Recognition of ribosomal protein bS6 by an antibody Fv

The target was bS6, a protein of the small ribosomal subunit, from Mycoplasmatota. Its site lay mainly along beta strands, where exposed hydrophobic side chains sat among charged ones, and extended to nearby loops and a helix.

Target sequence: MTKYEIMFIIRPTTPEETRQALIEEFQNIFTSRDSEVVKVDTWGLRDMAYEIQKHRKGYYVVMDVKATEEARAEFDRVIALREDVIRHIMIKDVR

Starting Fv: VH: QVQLQESGAEVMKPGASVKISCKATGYVRRLNLMEWVKQRPGHGLEWIGEILPFFGSTYYNEKFKGKATFTADTSSNTAYMQLSSLTSEDSAVYYCARHEDNSLYWGQGTTLTVSS VL: DIELTQSPATLSVTPGDSVSLSCRASQSVESYLHWYQQKSHESPRLLIKYASTLESGIPSRFSGSGSGTDFTLSINSVETEDFGMYFCQQSYQTPFTFGGGTKLEIK

A model of the two together, with the target as the first chain:
């Protein structure tokens, strides 16, 4: 398994219940595919350095995972299709 | 698990500058968020702003623009706040704080005294 | 800036009393309202996040309620270690702001 640091930004307009369900869905992608979610941290609403899709704020979530290639690939596929997610980054942790 | 260690107390003269450090130890994530807070007796707690070291991006409370400057050294997991043109109004306890495990971890505070 | 007004400024109580602390926001902060305890010479300690979620490791005698502009921190049966300052803080809009605090003291 490979370690990753993930950050994703959810639209400020997404309702709280939908936001929590989305975060849970992303965790389940890993936990259902022989992977581990080590940490989930919500940083909350933050100003963004640049406007993204006409938003200047976003709801920031950070996850640390140990993931199989299957889980990594499915996460990349699913998050790219979620309209409520306006940006994400995944950093391989080789340490 | 994460621990934040701030630099020691400072006594400074008006017009000087000071740099306060905040070192993170324990669990170390590159994607992190560090916040700074000022506390004065009678004035409560004030959010100064935040830094995202991985991106090199900073966000300041307008009240502290021109007063505070955030930097970070990612190789040592240390964030810095510089306060410039010190006045007696800058005498306070300064905290750093870090989001971890859906909680907020605080440094022990740095007492700054500005006097003539 | 969103102003947070805490009341009362001071509560004098006997251990075993139950108390409620108020925080009112100048505009809606939805549920982005947090409660902190601060004892003399210590850093703030998070008690309640997002109006009503108890922080891990915090005794269940603490609870939070409210949304929008009116929020309450409740302490059932105050214990001697609960005396100190209590602050609310909003994280809905930058700059994030804190209330002026309520001092909980022994009668």
């Amino acid at each position: 398994m490979t370690k990753y640091e993930i950050m994703f930004i959810i639209r400020p307009t997404t309702p709280e219940e939908t936001r929590q369900a989305l975060i849970e869905e992303f965790q389940n992608i890993f936990t259902s595919r022989d992977s581990e979610v080590v940490k989930v941290d919500t940083w909350g609403l933050r100003d963004m350095a640049y406007e993204i899709q006409k938003h200047r704020k976003g709801y920031y979530v950070v996850m640390d995972v140990k993931a199989t290639e299957e889980a990594r690939a499915e996460f990349d596929r699913v998050i790219a299709l979620r309209e409520d997610v306006i940006r994400h980054i995944m950093i391989k942790d080789v340490r | 698990q994460v621990q934040l260690q701030e630099s020691g107390a400072e006594v400074m003269k008006p017009g000087a500058s000071v740099k306060i450090s905040c070192k993170a130890t324990g669990y170390v994530r590159r994607l992190n968020l560090m916040e700074w807070v000022k506390q004065r007796p009678g004035h409560g707690l004030e959010w100064i702003g935040e830094i995202l070291p991985f991106f090199g991006s900073t966000y300041y409370n307008e009240k502290f623009k021109g007063k505070a400057t955030f930097t970070a050294d990612t190789s040592s997991n240390t964030a810095y706040m510089q306060l410039s043109s010190l006045t007696s109004e800058d005498s306070a306890v300064y905290y750093c704080a870090r989001h971890e495990d859906n909680s907020l971890y605080w440094g022990q505070g740095t007492t700054l005294t500005v006097s003539s | 800036d969103i102003e947070l007004t805490q009341s009362p400024a001071t509560l004098s109580v006997t251990p075993g009393d139950s108390v409620s602390l108020s925080c009112r926001a100048s505009q809606s902060v939805e549920s982005y309202l947090h409660w902190y305890q601060q004892k003399s010479h210590e850093s703030p300690r998070l008690l309640i996040k997002y109006a009503s979620t108890l922080e891990s490791g915090i005794p269940s005698r603490f609870s939070g309620s409210g949304s929008g502009t009116d929020f309450t921190l409740s302490i059932n049966s105050v214990e001697t270690e609960d005396f100190g300052m209590y602050f609310c803080q909003q994280s809905y809009q930058t700059p994030f702001t804190f209330g002026g605090g309520t001092k909980l003291e022994i009668k």

All structures and effects on binding described here were predictions, plausible at best, and none was measured. Numbering runs sequentially along each chain. Binder residues are marked heavy or light, and unmarked residues belong to the target. Each variant was compared with the baseline, the best design up to that point.

1. Heavy Tyr27Asn/Leu31Tyr/Leu33Met was computed to be strongly unfavorable. Heavy Tyr27 had rested against Lys39 and hydrogen-bonded to Asp64, whereas the shorter asparagine found no lasting partner. Tyrosine at heavy 31 kept Ile91 but lost the leucine's contact with Ile6 and its backbone hydrogen bond to Glu5. Methionine at heavy 33 retained Trp43 but not Arg46.

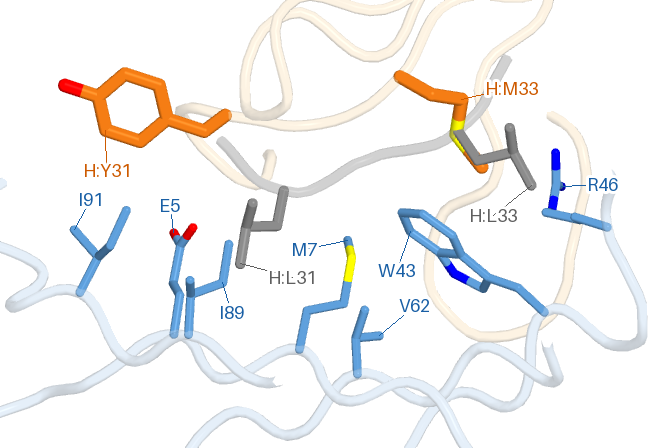
Heavy Leu31Tyr/Leu33Met near Glu5, Trp43, Arg46 and Ile91, with old side chains in gray, new ones in orange and target residues in blue. Throughout, dashed lines are the polar contacts of just the one model drawn; only those that persist from model to model count as bonds in the text.

2. Light Tyr32Leu/Thr94Ile/Phe96Leu was favored by the calculation and became the baseline. Light Leu32 gave up the tyrosine's hydrogen bond to Arg19 and contact with Leu45, settling against Thr42 and target Tyr59. Light Ile94 traded a hydrogen bond to Asp47 for backbone pairing with Leu45 and contact with Arg46, which light Leu96 now only grazed. The aliphatic set may have seated the light chain better, though no swap could be credited alone.

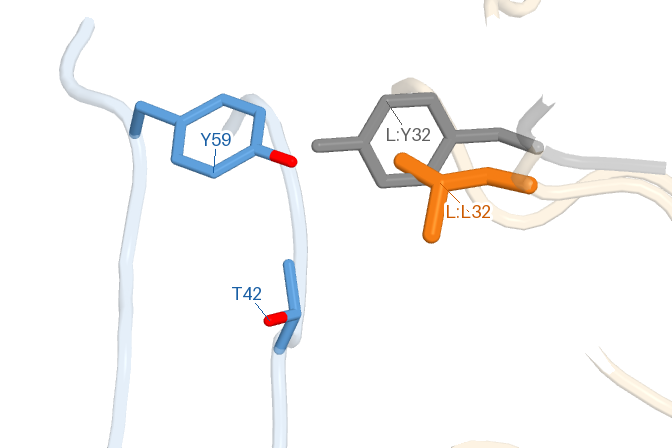
Light Tyr32Leu beside target Thr42 and Tyr59, with the old binder overlaid on the new pose.

3. The calculation disfavored heavy Arg29His with light Ser91Thr/Tyr92Leu. Heavy Arg29 had formed salt bridges with Asp41 and Asp64; histidine, shorter and mostly uncharged, hydrogen-bonded only to Asp64. Light Leu92 preserved backbone pairing with Leu45 but lacked the ring's packing against it. Light 91 remained marginal to the interface.

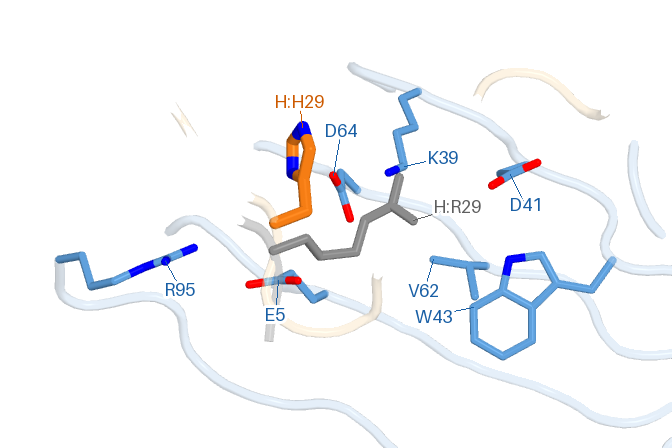
Heavy Arg29His among Glu5, Lys39, Asp41 and Asp64.

4. Heavy Tyr27Arg/His99Leu/Glu100Asn/Asp101Gln was computed to be unfavorable. In this baseline heavy Tyr27 hydrogen-bonded to Asp93 and Arg95. Arginine formed a salt bridge with Asp93 but approached Lys3 and Arg95, which presumably repelled it. Heavy Leu99 lost the histidine's hydrogen bond to Asp41, and heavy Asn100 reduced a salt bridge with Lys39 to a hydrogen bond. Heavy Gln101 added a backbone bond to Asp41.

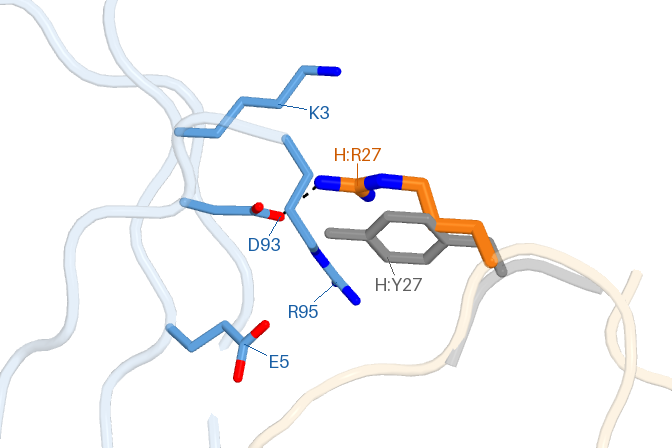
Heavy Tyr27Arg near Lys3, Asp93 and Arg95.

5. Heavy Tyr59Lys/His99Asn was disfavored by the calculation. The lysine reproduced the tyrosine's packing and hydrogen bond at Asp47. The clearer loss was at heavy 99, where histidine had bonded to Asp41 and leaned on Trp43, while the smaller asparagine only brushed Trp43 and Arg46.

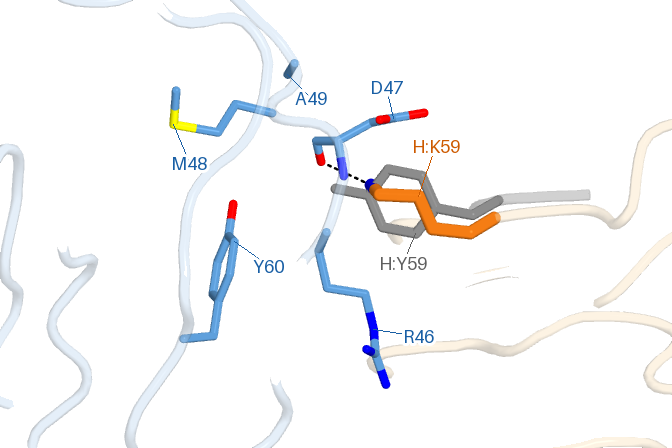
Heavy Tyr59Lys near Asp47, Met48 and Ala49.

6. Heavy Arg29Asn/Glu50Gly/Tyr59His/Glu100Trp was computed to be about neutral, and the baseline stood. Heavy Asn29 replaced salt bridges with hydrogen bonds to Glu5 and Asp64, heavy Gly50 gave up the salt bridge to Arg46, and heavy His59 kept the Asp47 contacts. Heavy Trp100 lay against Val38 and Lys39 instead of pairing with the lysine's charge. Its broad surface may have offset the losses, or those exposed ion pairs may have contributed little.

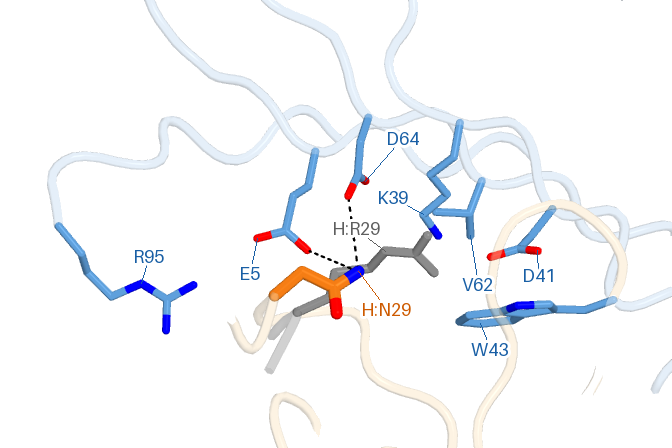
Heavy Arg29Asn among Glu5, Asp41, Val62 and Asp64.

7. The calculation strongly disfavored heavy Leu31Val with light Tyr92Asp. The shorter valine kept Glu5 and Met7 but no longer reached Ile89 or Ile91. Light Asp92 lost both packing and backbone pairing with Leu45, a poor neighbor for a carboxylate. Hydrophobic contact thus receded at both ends of the site.

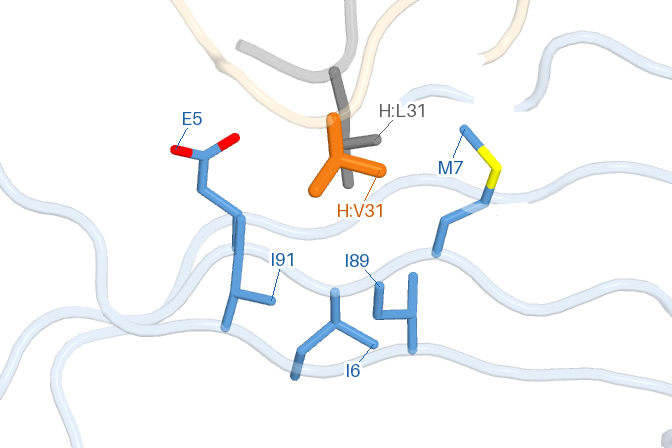
Heavy Leu31Val near Glu5, Met7, Ile89 and Ile91.

8. Heavy Met34Leu/Ser103Gly was computed to be favorable and was carried forward. Neither position steadily touched the target before or after, and light Ile94 lost its backbone bond to Leu45, so the contacts did not explain the gain. An indirect effect on loop conformation was possible.

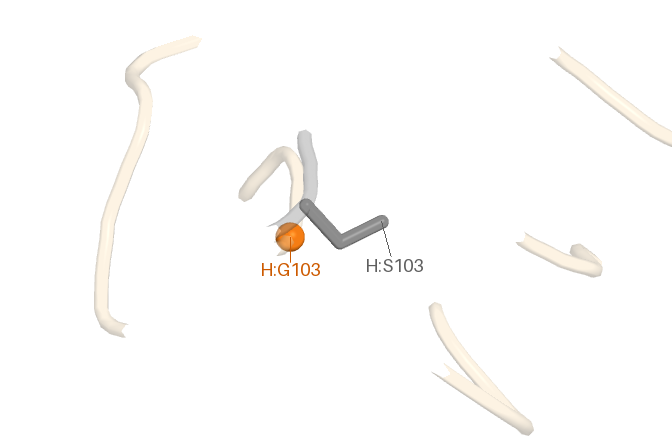
Heavy Ser103Gly, with no target residue close enough to be drawn.

9. Heavy Arg30Thr with light Tyr50Thr/Gln93Arg/Ile94Ser was favored by the calculation, giving a new baseline. Heavy Thr30 kept the backbone bond to Glu5, and light Thr50 gave up a hydrogen bond to Gln20. Light Arg93 extended the glutamine's contact with Leu45 to Lys57. Light Ser94 still touched Arg46, restored backbone pairing with Leu45 and hydrogen-bonded to Lys57, while heavy Tyr59 gained Met48 and Ala49. A small polar residue plausibly suited light 94, although its effect was not isolated.

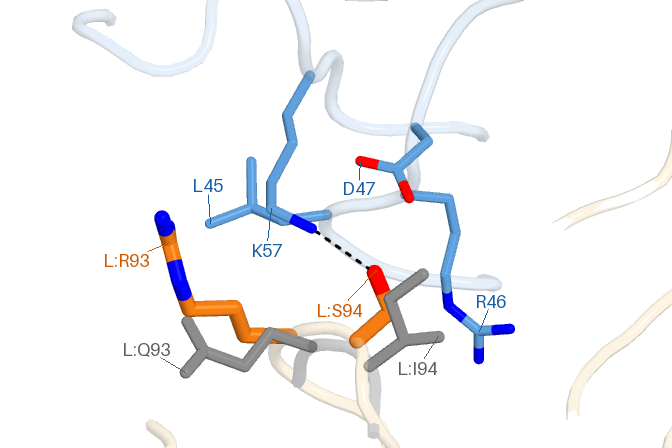
Light Gln93Arg/Ile94Ser beside Leu45, Arg46 and Lys57.

10. Heavy Leu52Phe/Tyr59Phe made little computed difference and was not kept. Heavy Phe52 added Tyr60 to the leucine's contact with Trp43. Heavy Phe59 still covered Asp47, Met48 and Ala49 but, lacking a hydroxyl, lost the hydrogen bond to the Ala49 backbone. Either both changes were minor or they canceled.

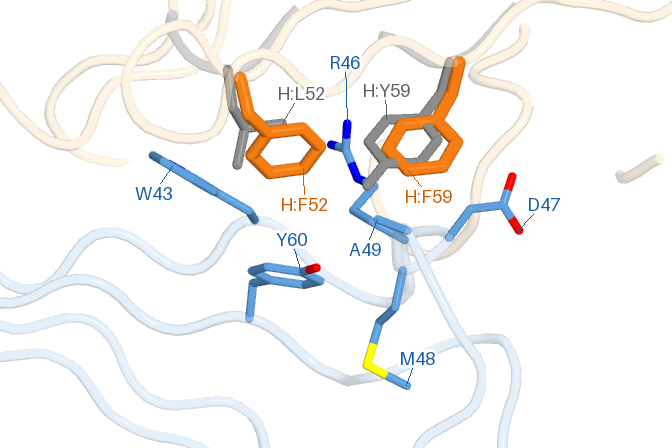
Heavy Leu52Phe/Tyr59Phe near Trp43, Asp47, Ala49 and Tyr60.

11. Heavy Tyr59Asp with light Leu96Met was computed to be unfavorable. The aspartate lost the tyrosine's contacts from Asp47 to Ala49 and put a negative charge next to Asp47, a likely repulsion. Light Met96 did not maintain the leucine's contact with Arg46, and light Ser94 lost that contact too.

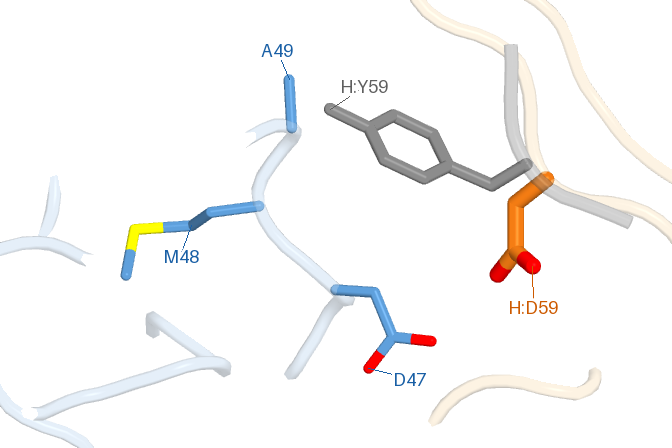
Heavy Tyr59Asp near Asp47, Met48 and Ala49.

12. The calculation disfavored heavy Tyr27Arg/Phe54Leu with light Leu96Gly. Arginine at heavy 27 again gained a salt bridge to Asp93 while crowding the positive charges of Lys3 and Arg95. Heavy Leu54 scarcely reached Ile91, which the phenyl ring had covered, and light Gly96 had no side chain to offer Arg46.

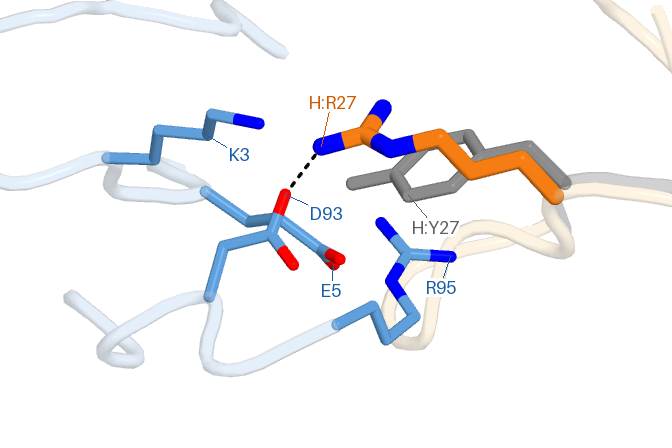
Heavy Tyr27Arg beside Lys3, Asp93 and Arg95.

13. Heavy Leu31Phe with light Tyr92Pro was disfavored by the calculation. The phenylalanine kept the leucine's contacts and added Ile6, Met7 and Val62. Proline retained backbone pairing with Leu45 but lost the ring's packing there. Either that loss outweighed the added contacts, or the larger residue at heavy 31 fitted less well than they suggested.

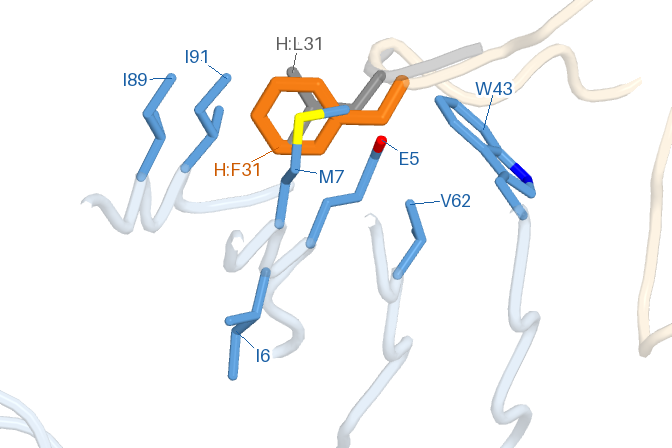
Heavy Leu31Phe among Ile6, Met7, Val62, Ile89 and Ile91.

14. Heavy Tyr27Asp/Leu31Asn/Phe55Ala with light Ser91Tyr was computed to be strongly unfavorable. The Fv adopted a different pose. Heavy Asp27 lost Asp93 and Arg95, heavy Asn31 only skimmed Glu25 and Asn28, heavy Ala55 lay by Ala21 and Leu22, and light Tyr91 met Glu70. Heavy Leu31 and Phe55 had together covered Met7, Ile89 and Ile91, so their replacement plausibly removed an anchor.

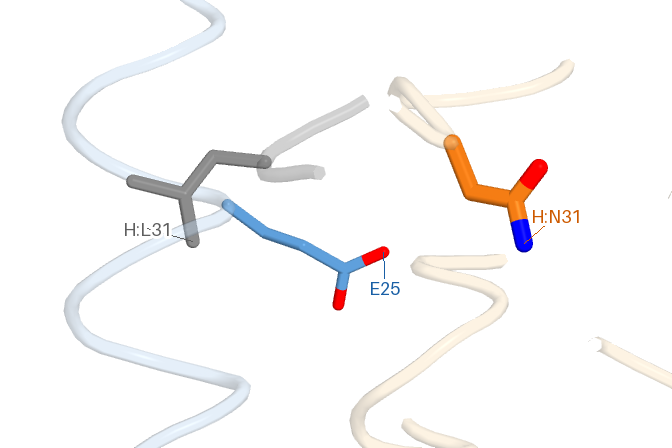
Heavy Leu31Asn near Glu25, with the old binder overlaid on the new pose.

15. Heavy Arg29Asn/Leu33Phe with light Tyr92Arg was computed to be unfavorable. Heavy Asn29 exchanged the salt bridges for a hydrogen bond to Asp64, but this swap had appeared in neutral variant 6 and could not simply be blamed. Heavy Phe33 added Arg46 and Tyr60 to the Trp43 contact. Light Arg92 kept the Leu45 interactions but brought positive charge near Arg19, a possible penalty.

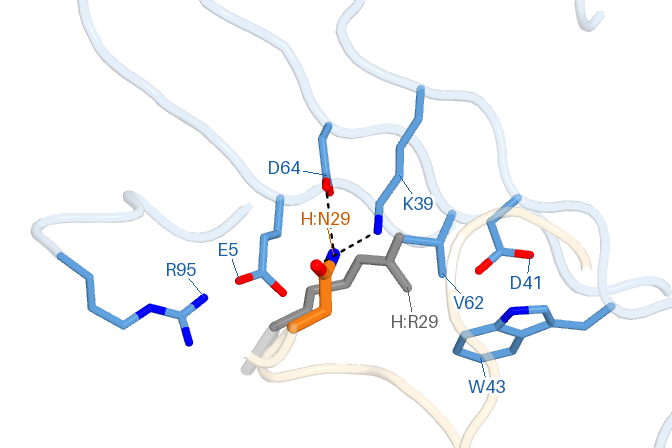
Heavy Arg29Asn near Glu5, Asp41 and Asp64.

16. Heavy Arg29His/Asn102Glu with light Leu32Phe was strongly disfavored by the calculation. Heavy His29 reached Asp41 and Asp64 through hydrogen bonds in place of salt bridges. Heavy Asn102 had hydrogen-bonded along the strand from Val40 to Thr42; glutamate held Thr42 but shifted toward Gly44 and target Tyr59. Light Phe32 traded Thr42 for Leu45, and heavy Tyr59 lost its contacts around Asp47. The larger residues may have disturbed the fit along this strand.

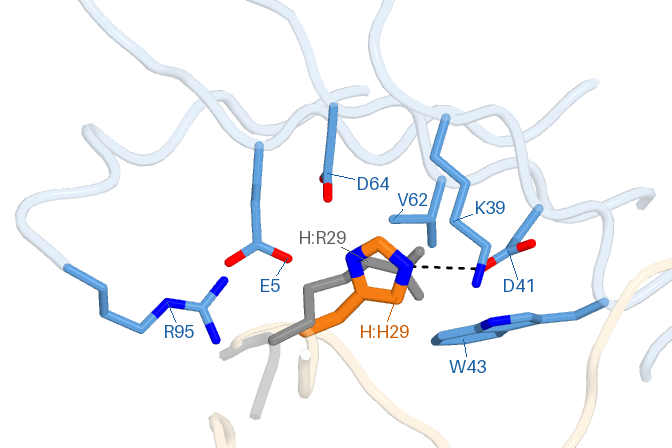
Heavy Arg29His beside Asp41, Val62 and Asp64.

17. Heavy Tyr59Ala with light Glu30Phe/Tyr92Phe left the computed outcome about unchanged and was not adopted. Heavy Ala59 surrendered nearly all the tyrosine's contacts, suggesting that the ring was dispensable and that charge or the accompanying swap had mattered in variant 11. Light Phe30 lost a salt bridge to Arg19 but also removed a like charge beside Glu16. Light Phe92 kept the Leu45 interactions and added target Tyr59.

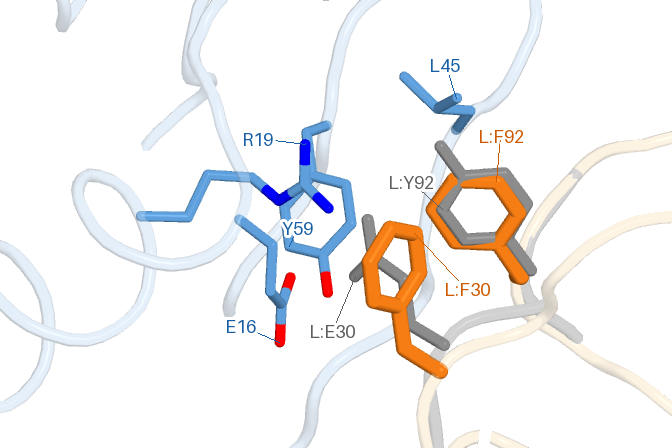
Light Glu30Phe/Tyr92Phe near target Glu16, Arg19, Leu45 and Tyr59.

The best design was variant 9, which also carried the swaps of variants 2 and 8, with serine superseding isoleucine at light 94. The calculation strongly favored it over the starting Fv and predicted its interface with confidence.

Final Fv: VH: QVQLQESGAEVMKPGASVKISCKATGYVRTLNLLEWVKQRPGHGLEWIGEILPFFGSTYYNEKFKGKATFTADTSSNTAYMQLSSLTSEDSAVYYCARHEDNGLYWGQGTTLTVSS VL: DIELTQSPATLSVTPGDSVSLSCRASQSVESLLHWYQQKSHESPRLLIKTASTLESGIPSRFSGSGSGTDFTLSINSVETEDFGMYFCQQSYRSPLTFGGGTKLEIK

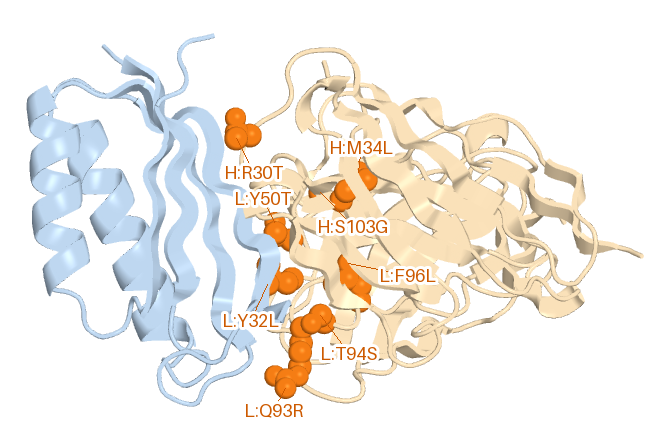
The final complex, with the target in pale blue, the binder in pale orange and side chains that differ from the start as orange spheres.

Because swaps always came in groups, the preferences of single positions remained inferences. The predictions favored hydrophobic cover for Met7, Ile89 and Ile91, supplied by heavy Leu31, Phe54 and Phe55; every variant that replaced heavy Leu31 fared worse. They favored tyrosine at heavy 27 beside Asp93 and Arg95, histidine at heavy 99 against Trp43, and asparagine at heavy 102 along the target backbone. In the light chain, the preferred pattern was leucine at 32 and 96, an aromatic ring at 92 against Leu45, and Arg93 with Ser94 reaching Lys57.

The best design also paired heavy Arg29 with Asp41 and Asp64, heavy Glu35 and Glu50 with Arg46, and heavy Glu100 with Lys39, although heavy 29, 50 and 100 could be changed together at no evident cost. Heavy 59 accepted several uncharged residues. The predictions argued against small or polar replacements on the hydrophobic patch, and against like charges next to the target's own: arginine at heavy 27 or light 92, and aspartate at heavy 59.